Biochemist: Which surface of the target does this minibinder cover?

Structural biologist: The target is a YtkA-like domain-containing protein from a viral metagenome. The binder's first strand pairs with an exposed target strand and rests on a hydrophobic patch beside it, while its second helix brings acidic side chains to a target arginine.

Biochemist: The target sequence is: MANSYLKGQTIKIEGRFSENGTAVDPAIVYVRTLNPANVAVDHAYGALPNDVTKVAAGHYRYDLLLDVSGTWTYRVEGAGTHVTAMEGVVTAHAPAWALW

The starting binder is: SSKKRTYLVIIISNDDGELTSFQGGASKMSEKTRKKWEEYMEEMQEKIEEAQEENNGKLSEEEIDEFMDEMEKEMDKLLDEDEKEEEEED

Predicted structure:
């Protein structure tokens, strides 16, 4: 339910990096996506086309268009300094009336 | 440098906040502490789903920030406990 969306929806992927209760900014921040057709894309904060934004200290956002039905994998990653990463999955479903 | 435990809390939502999920993790976390975090996240997910149902399927940006803050507090607590256990084992 919470991880299930519809094909054609845009989702927000937001990450907050912290150490010892304080927001931190890694030297490099990535949001990486793998679509259901195994197409992988890397999105870096500060790199063109600037699709990863910094909302506040330690807080980053990427808007992902779920244009393929199936399981998408995402990874939010800090690199260089404050190294950490989390991966997860979301599912994009075709609309119910399109299934018949 | 001193011990650093970077943690990351992730929120996934659609544009209207209609379907929101959370997760998180740290650069170093014992298996015991990871299980405690997973149990906490299951409870938080239920609370989030209830809040969404009460609000016609949506969470505001302020509600999302509040849940993030709660998750960060719990992660800080769990990581502090994890550091103590590591010190006792050493």
């Amino acid at each position: 339910m919470a991880n299930s969306y519809l094909k054609g929806q845009t989702i927000k992927i937001e990450g907050r990096f912290s150490e010892n209760g304080t927001a931190v900014d890694p030297a490099i921040v990535y949001v990486r996506t793998l679509n259901p057709a195994n197409v992988a894309v890397d999105h870096a904060y500060g790199a063109l086309p600037n699709d990863v934004t910094k909302v506040a200290a330690g807080h980053y956002r990427y808007d992902l268009l779920l244009d393929v039905s199936g399981t998408w994998t995402y990874r939010v990653e800090g690199a260089g300094t404050h190294v950490t990463a989390m991966e997860g999955v979301v599912t994009a479903h075709a609309p119910a009336w399109a299934l018949w | 440098s001193s011990k650093k435990r970077t943690y990351l809390v992730i929120i996934i939502s659609n544009d209207d906040g209609e379907l929101t999920s959370f997760q998180g993790g740290a650069s170093k976390m014992s298996e015991k502490t990871r299980k405690k975090w997973e149990e906490y996240m299951e409870e938080m997910q239920e609370k989030i789903e209830e809040a969404q149902e009460e609000n016609n399927g949506k969470l505001s940006e302020e509600e999302i920030d509040e849940f993030m803050d709660e998750m960060e507090k719990e992660m800080d607590k769990l990581l502090d406990e994890d550091e103590k256990e590591e010190e006792e084992e050493d």

How should we read the results?

Structural biologist: Every structure and binding effect here is predicted by computation, not measured. Each trial makes substitutions in the binder and is compared with the current lead, initially the starting design.

Biochemist: Trial 1 makes Y7W, I10A and N14D. In the first strand, Y7 lies against target S18, and I10 against target Y74, V76 and M86. Loop residue N14 touches target Y5.

Structural biologist: The set is strongly disfavored by the calculation. W7 keeps its backbone pairing but loses the packing, D14 still touches target Y5, and A10 reaches only target M86. Alanine probably underfills the hydrophobic patch, though its effect is not isolated.

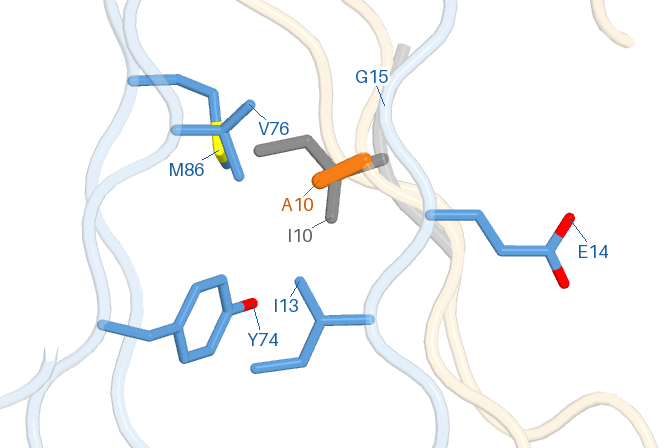
I10A near target Y74, V76 and M86, with the old side chain gray, the new one orange and target residues blue. Only one of the repeated predictions is pictured each time, with dashes for its possible hydrogen bonds; the discussion ignores those that don't recur across predictions.

Biochemist: Trial 2 combines L8F, S21T and D76E. L8 nestles among target G15, R16, F17, V76, A85 and M86. Second-strand S21 hydrogen-bonds to target N3, and second-helix D76 to the target G21 backbone.

Structural biologist: This is far inferior by the score. T21 keeps its bond, E76 loses its own, and F8 gains target T84 but leaves G15, R16 and V76. The rigid ring may fit this hollow less well than leucine.

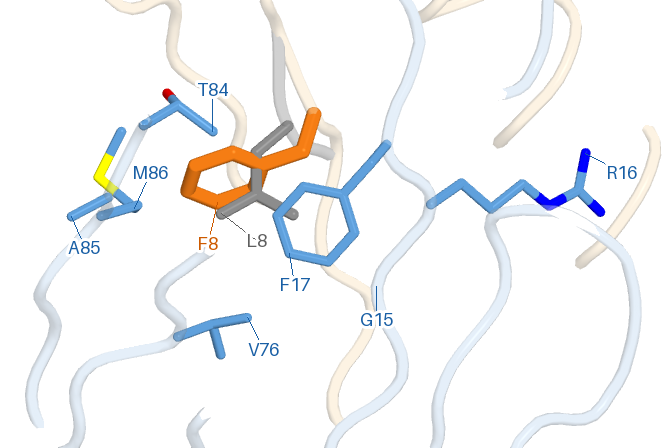
L8F among target F17, V76, T84, A85 and M86.

Biochemist: Trial 3 makes Y7F and V9T, whose backbones pair with target S18 and R16, respectively. Y7 also packs against that serine.

Structural biologist: The pair is computed to be unfavorable. Both backbone pairings survive, but F7 loses the packing. That loss, or threonine's added polarity within the strand, could be responsible.

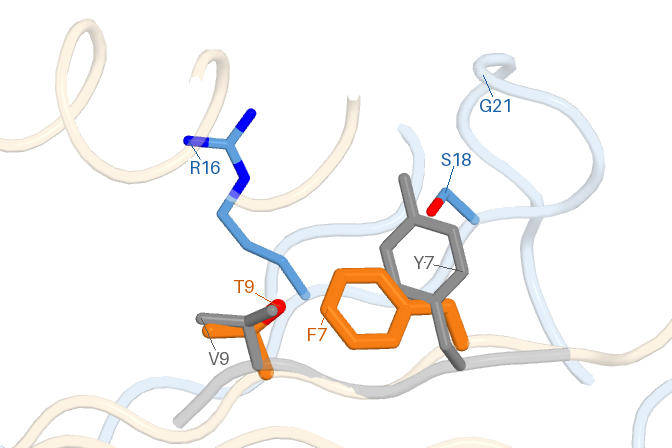
Y7F and V9T beside target R16, S18 and G21.

Biochemist: What about K4R and D65E in trial 4? Loop residue K4 touches target E19, and second-helix D65 forms a salt bridge with target R16.

Structural biologist: They are predicted to be tolerated, with no real change, so the current lead stays. R4 only grazes target E19 and N20, while E65 keeps the bridge. Preserving both charges presumably helps.

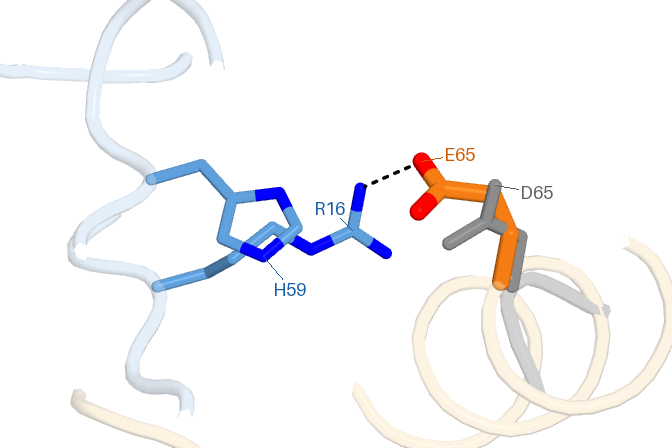
D65E near target R16 and H59.

Biochemist: Trial 5 pairs A26L with D65N. Second-strand A26 brushes target T84, and D65 has its bridge to target R16.

Structural biologist: The calculation disfavors them. L26 finds no lasting partner, and neutral N65 cannot form the bridge. Since glutamate is tolerated there, charge likely matters more than length.

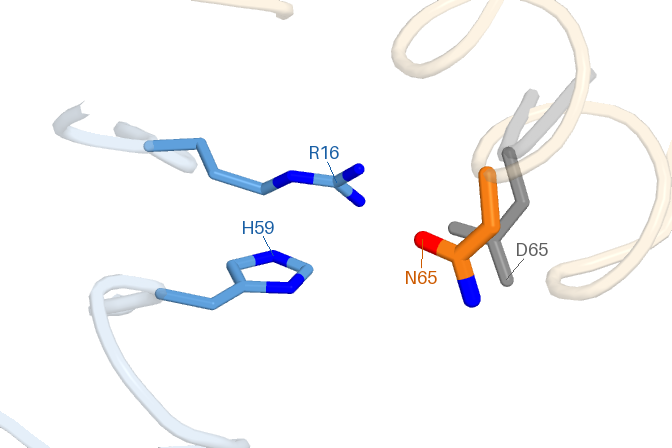
D65N near target R16 and H59.

Biochemist: Trial 6 brings T6R, S21Q and E49D. T6 hydrogen-bonds to target E19 and touches H82 and T84. S21 bonds to target N3, and first-helix E49 has no stable target contact.

Structural biologist: This design is superior by the score and becomes the current lead. R6 forms a salt bridge with target E19 and lies along H82, V83 and T84. Q21 reaches target Y74 and the V89 backbone with hydrogen bonds, while D49 stays unengaged. Binder R5 also gains backbone bonds to target N20. The longer reach at positions 6 and 21 plausibly helps, but neither is tested alone.

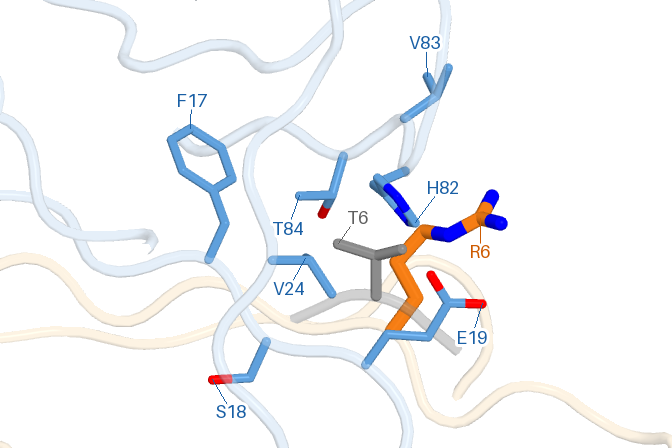
T6R beside target E19, H82, V83 and T84.

Biochemist: Trial 7 changes the second helix with I64V, D65V and M68L. I64 skims target E14. D65 sits near that like charge while bridging to target R16, and M68 rests on both residues.

Structural biologist: The combination is predicted to be damaging. V64 remains marginal, V65 gives up the bridge, and L68 shifts to target H59. Loosening the hold on target R16 probably outweighs any relief from repulsion.

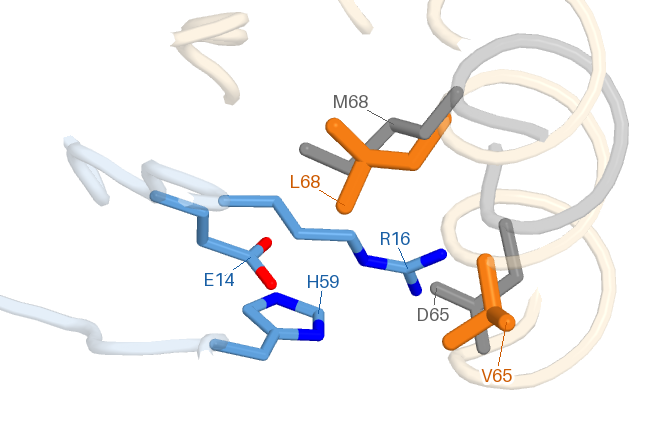
M68L and D65V near target E14, R16 and H59.

Biochemist: Trial 8 makes R5N, N14H and G25V. Loop residue R5 packs against target N20 and bonds to it through the backbone. N14 now just brushes target T10, and second-strand G25 grazes target M86.

Structural biologist: These are computed to be highly unfavorable. N5 keeps the bonds without the packing, H14 meets target Q9, and V25 meets target M86. Binder Y7, L8 and Q21 each lose a contact, suggesting a wider disturbance with no clear single cause.

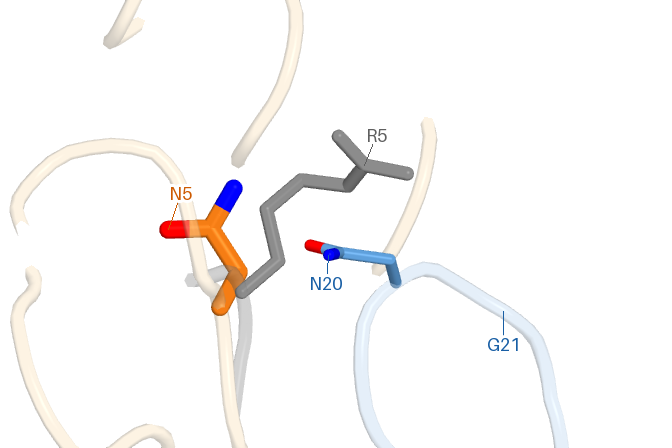
R5N beside target N20 and G21.

Biochemist: Trial 9 has L8Q and E61L. L8 occupies the hollow by target F17 and V76, and second-helix E61 hardly reaches target K12.

Structural biologist: It is inferior by the score. Q8 hydrogen-bonds to target T84 and the V76 backbone but packs less widely, and L61 has no lasting contact. The new bonds may not repay the cost of burying a polar amide.

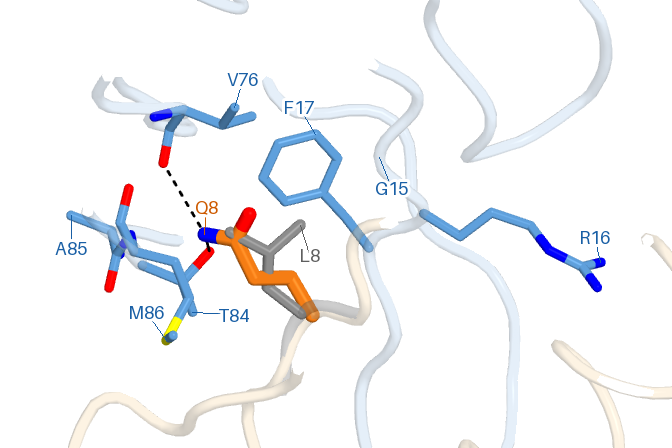
L8Q among target F17, V76, T84, A85 and M86.

Biochemist: Trial 10 combines Q23G and M68F. Second-strand Q23 touches target M86 and hydrogen-bonds to Y74 and the E87 backbone. M68 lies on target E14 and R16.

Structural biologist: The calculation favors this pair, making it the current lead. G23 gives up those bonds, while F68 keeps methionine's partners. The flat ring may cover the long target side chains better, but the contacts alone don't explain the gain.

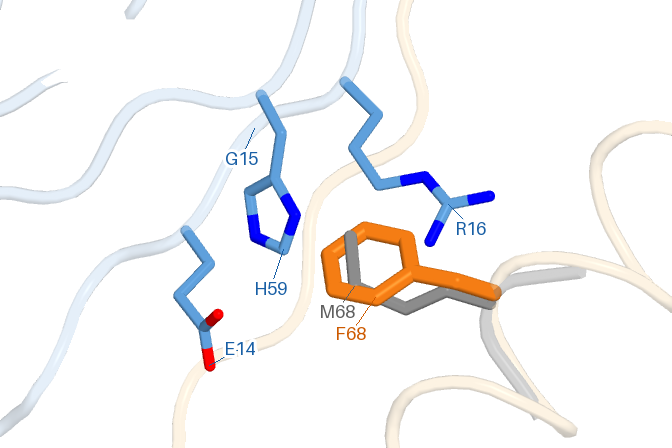
M68F beside target E14, G15 and R16.

Biochemist: Trial 11 makes K4E and Q45Y. K4 now has a salt bridge with target E19, and first-helix Q45 touches target M1 and bonds to its backbone.

Structural biologist: They are predicted to be damaging. Y45 keeps the packing but not the bond, and E4 puts a negative charge beside target E19. Repulsion is a likely contributor, despite new contacts elsewhere.

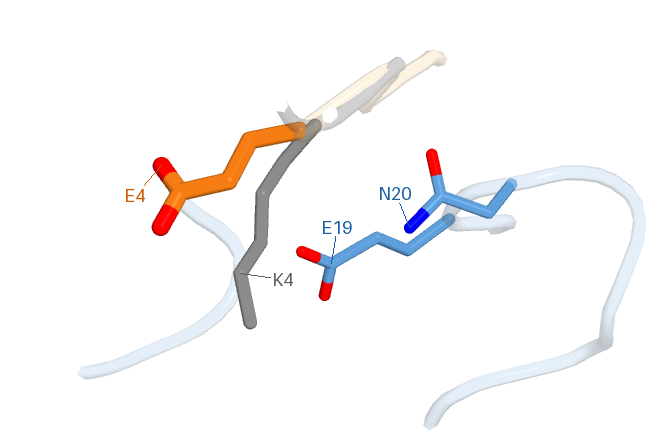
K4E near target E19 and N20.

Biochemist: Trial 12 alters the second strand with T20I and G24M. T20 pairs with the target A2 backbone, and both touches and hydrogen-bonds to target Y5. G24 grazes target M86.

Structural biologist: The result is far inferior by the score. I20 retains the packing but neither bond, and M24 adds no real contact. Losing threonine's hydroxyl may be costly, as may replacing the glycine.

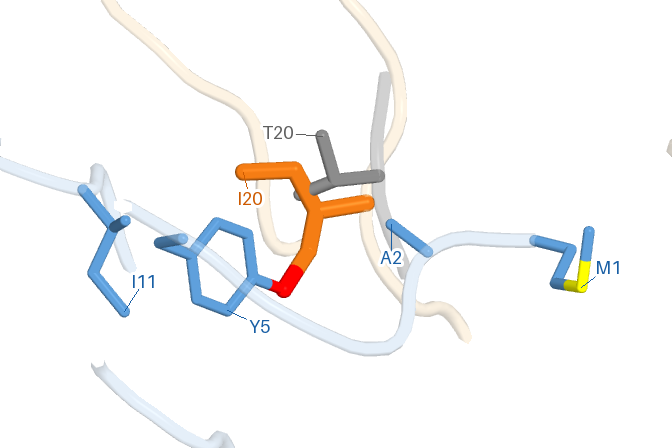
T20I near target A2, Y5 and I11.

Biochemist: Trial 13 couples T20I, at that same threonine, with I12R. First-strand I12 sits against target I11, I13 and Y74.

Structural biologist: This is strongly disfavored by the calculation. R12 adds hydrogen bonds to target A2, N3, Y74 and V89, but binder Q21 loses its bonds to the latter two, and I20 only skims target A2. Arginine may displace the glutamine while bringing charge into a hydrophobic site. T20I, shared with trial 12, is also suspect.

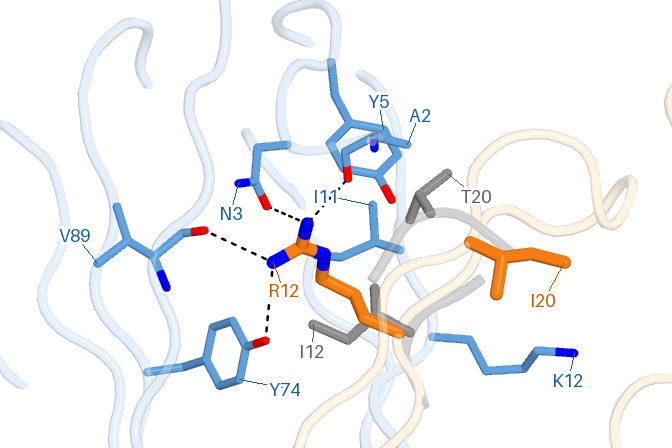
I12R and T20I near target A2, N3, Y5, I11, Y74 and V89.

Biochemist: Trial 14 makes L19F and F68W. Loop residue L19 has no persistent target contact, and F68 covers target E14 and R16.

Structural biologist: The pair is computed to be very unfavorable. F19 remains unengaged, and W68 adds target G15, while binder Y7 loses a bond to the target G21 backbone. The contacts hardly account for so large a drop; either bulkier side chain might strain the fit.

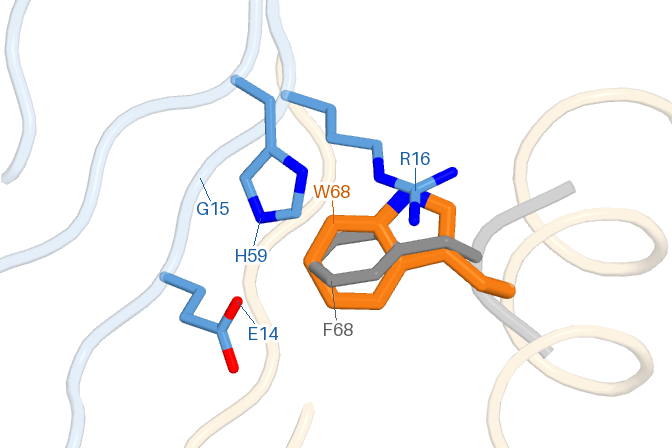
F68W beside target E14, G15 and R16.

Biochemist: Trial 15 makes I10V and L19I. I10 now rests on target V76 and M86, and L19 has no regular target partner.

Structural biologist: These are predicted to be advantageous and give us a new current lead. V10 keeps both partners, and I19 stays unengaged. Binder L8 gains target T84, and binder S27 bonds to the target V83 backbone. Valine may let the strand settle without underfilling the patch, though I19 could contribute.

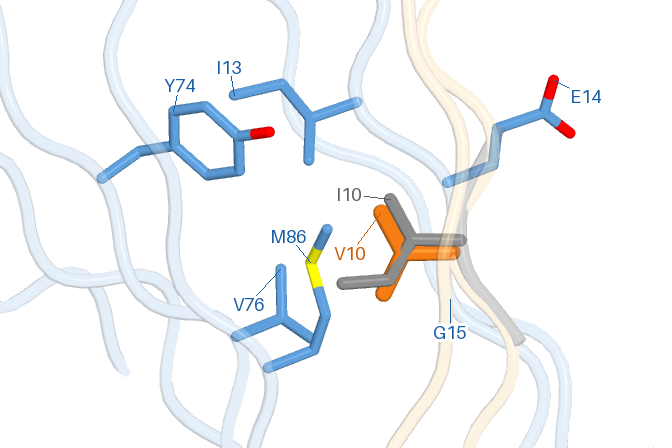
I10V near target V76 and M86.

Biochemist: Trial 16 pairs R5L with I12V. R5 holds target N20, and I12 contacts target I11, I13 and Y74.

Structural biologist: The calculation disfavors it. V12 keeps its partners, but L5 loses the grip on target N20, and binder K4 loses its salt bridge. The binder's N-terminal loop appears to loosen.

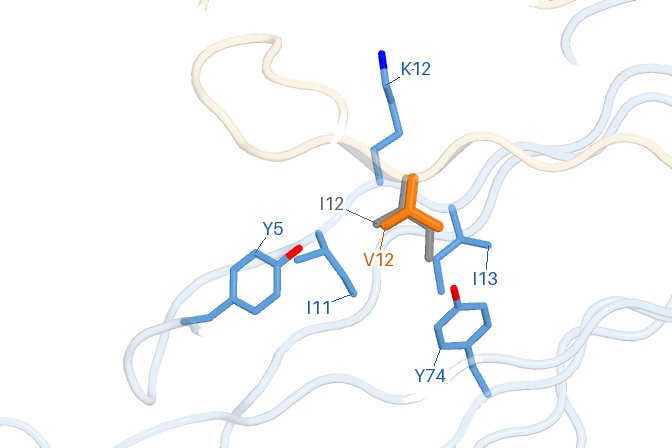
I12V beside target I11, I13 and Y74.

Biochemist: Which design is best overall?

Structural biologist: The one from trial 15, far superior to the start by the score, with a confidently predicted interface. It carries T6R, I10V, L19I, S21Q, Q23G, E49D and M68F.

Its sequence is: SSKKRRYLVVIISNDDGEITQFGGGASKMSEKTRKKWEEYMEEMQEKIDEAQEENNGKLSEEEIDEFFDEMEKEMDKLLDEDEKEEEEED

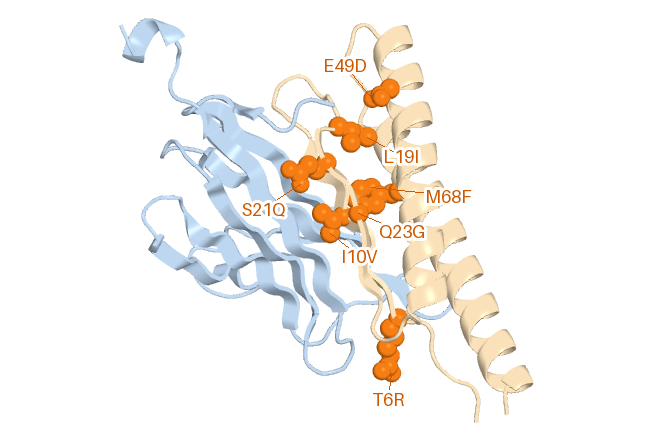
The final complex, with the target pale blue, the binder pale orange and side chains that differ from the start as orange spheres.

Biochemist: What does this target want from a binder?

Structural biologist: Although the substitutions come in groups, the predictions favor a pattern. Binder positions 7, 9, 11 and 13 pair with the backbone of target S18, R16, E14 and K12. Aliphatic L8, V10 and I12 fill the neighboring hydrophobic patch. Positive side chains at 4 and 6 meet target E19, with binder R5 holding target N20. Acids at 65, 69 and 72 surround target R16, which binder F68 covers. Polar T20 and Q21 bond to target Y5 and Y74, respectively.

The predictions argue against an aromatic or polar residue at binder position 8, alanine at 10, arginine at 12, isoleucine at 20, an acid at 4, a neutral residue at 65 and tryptophan at 68. They favor matched size and charge over simply adding contacts.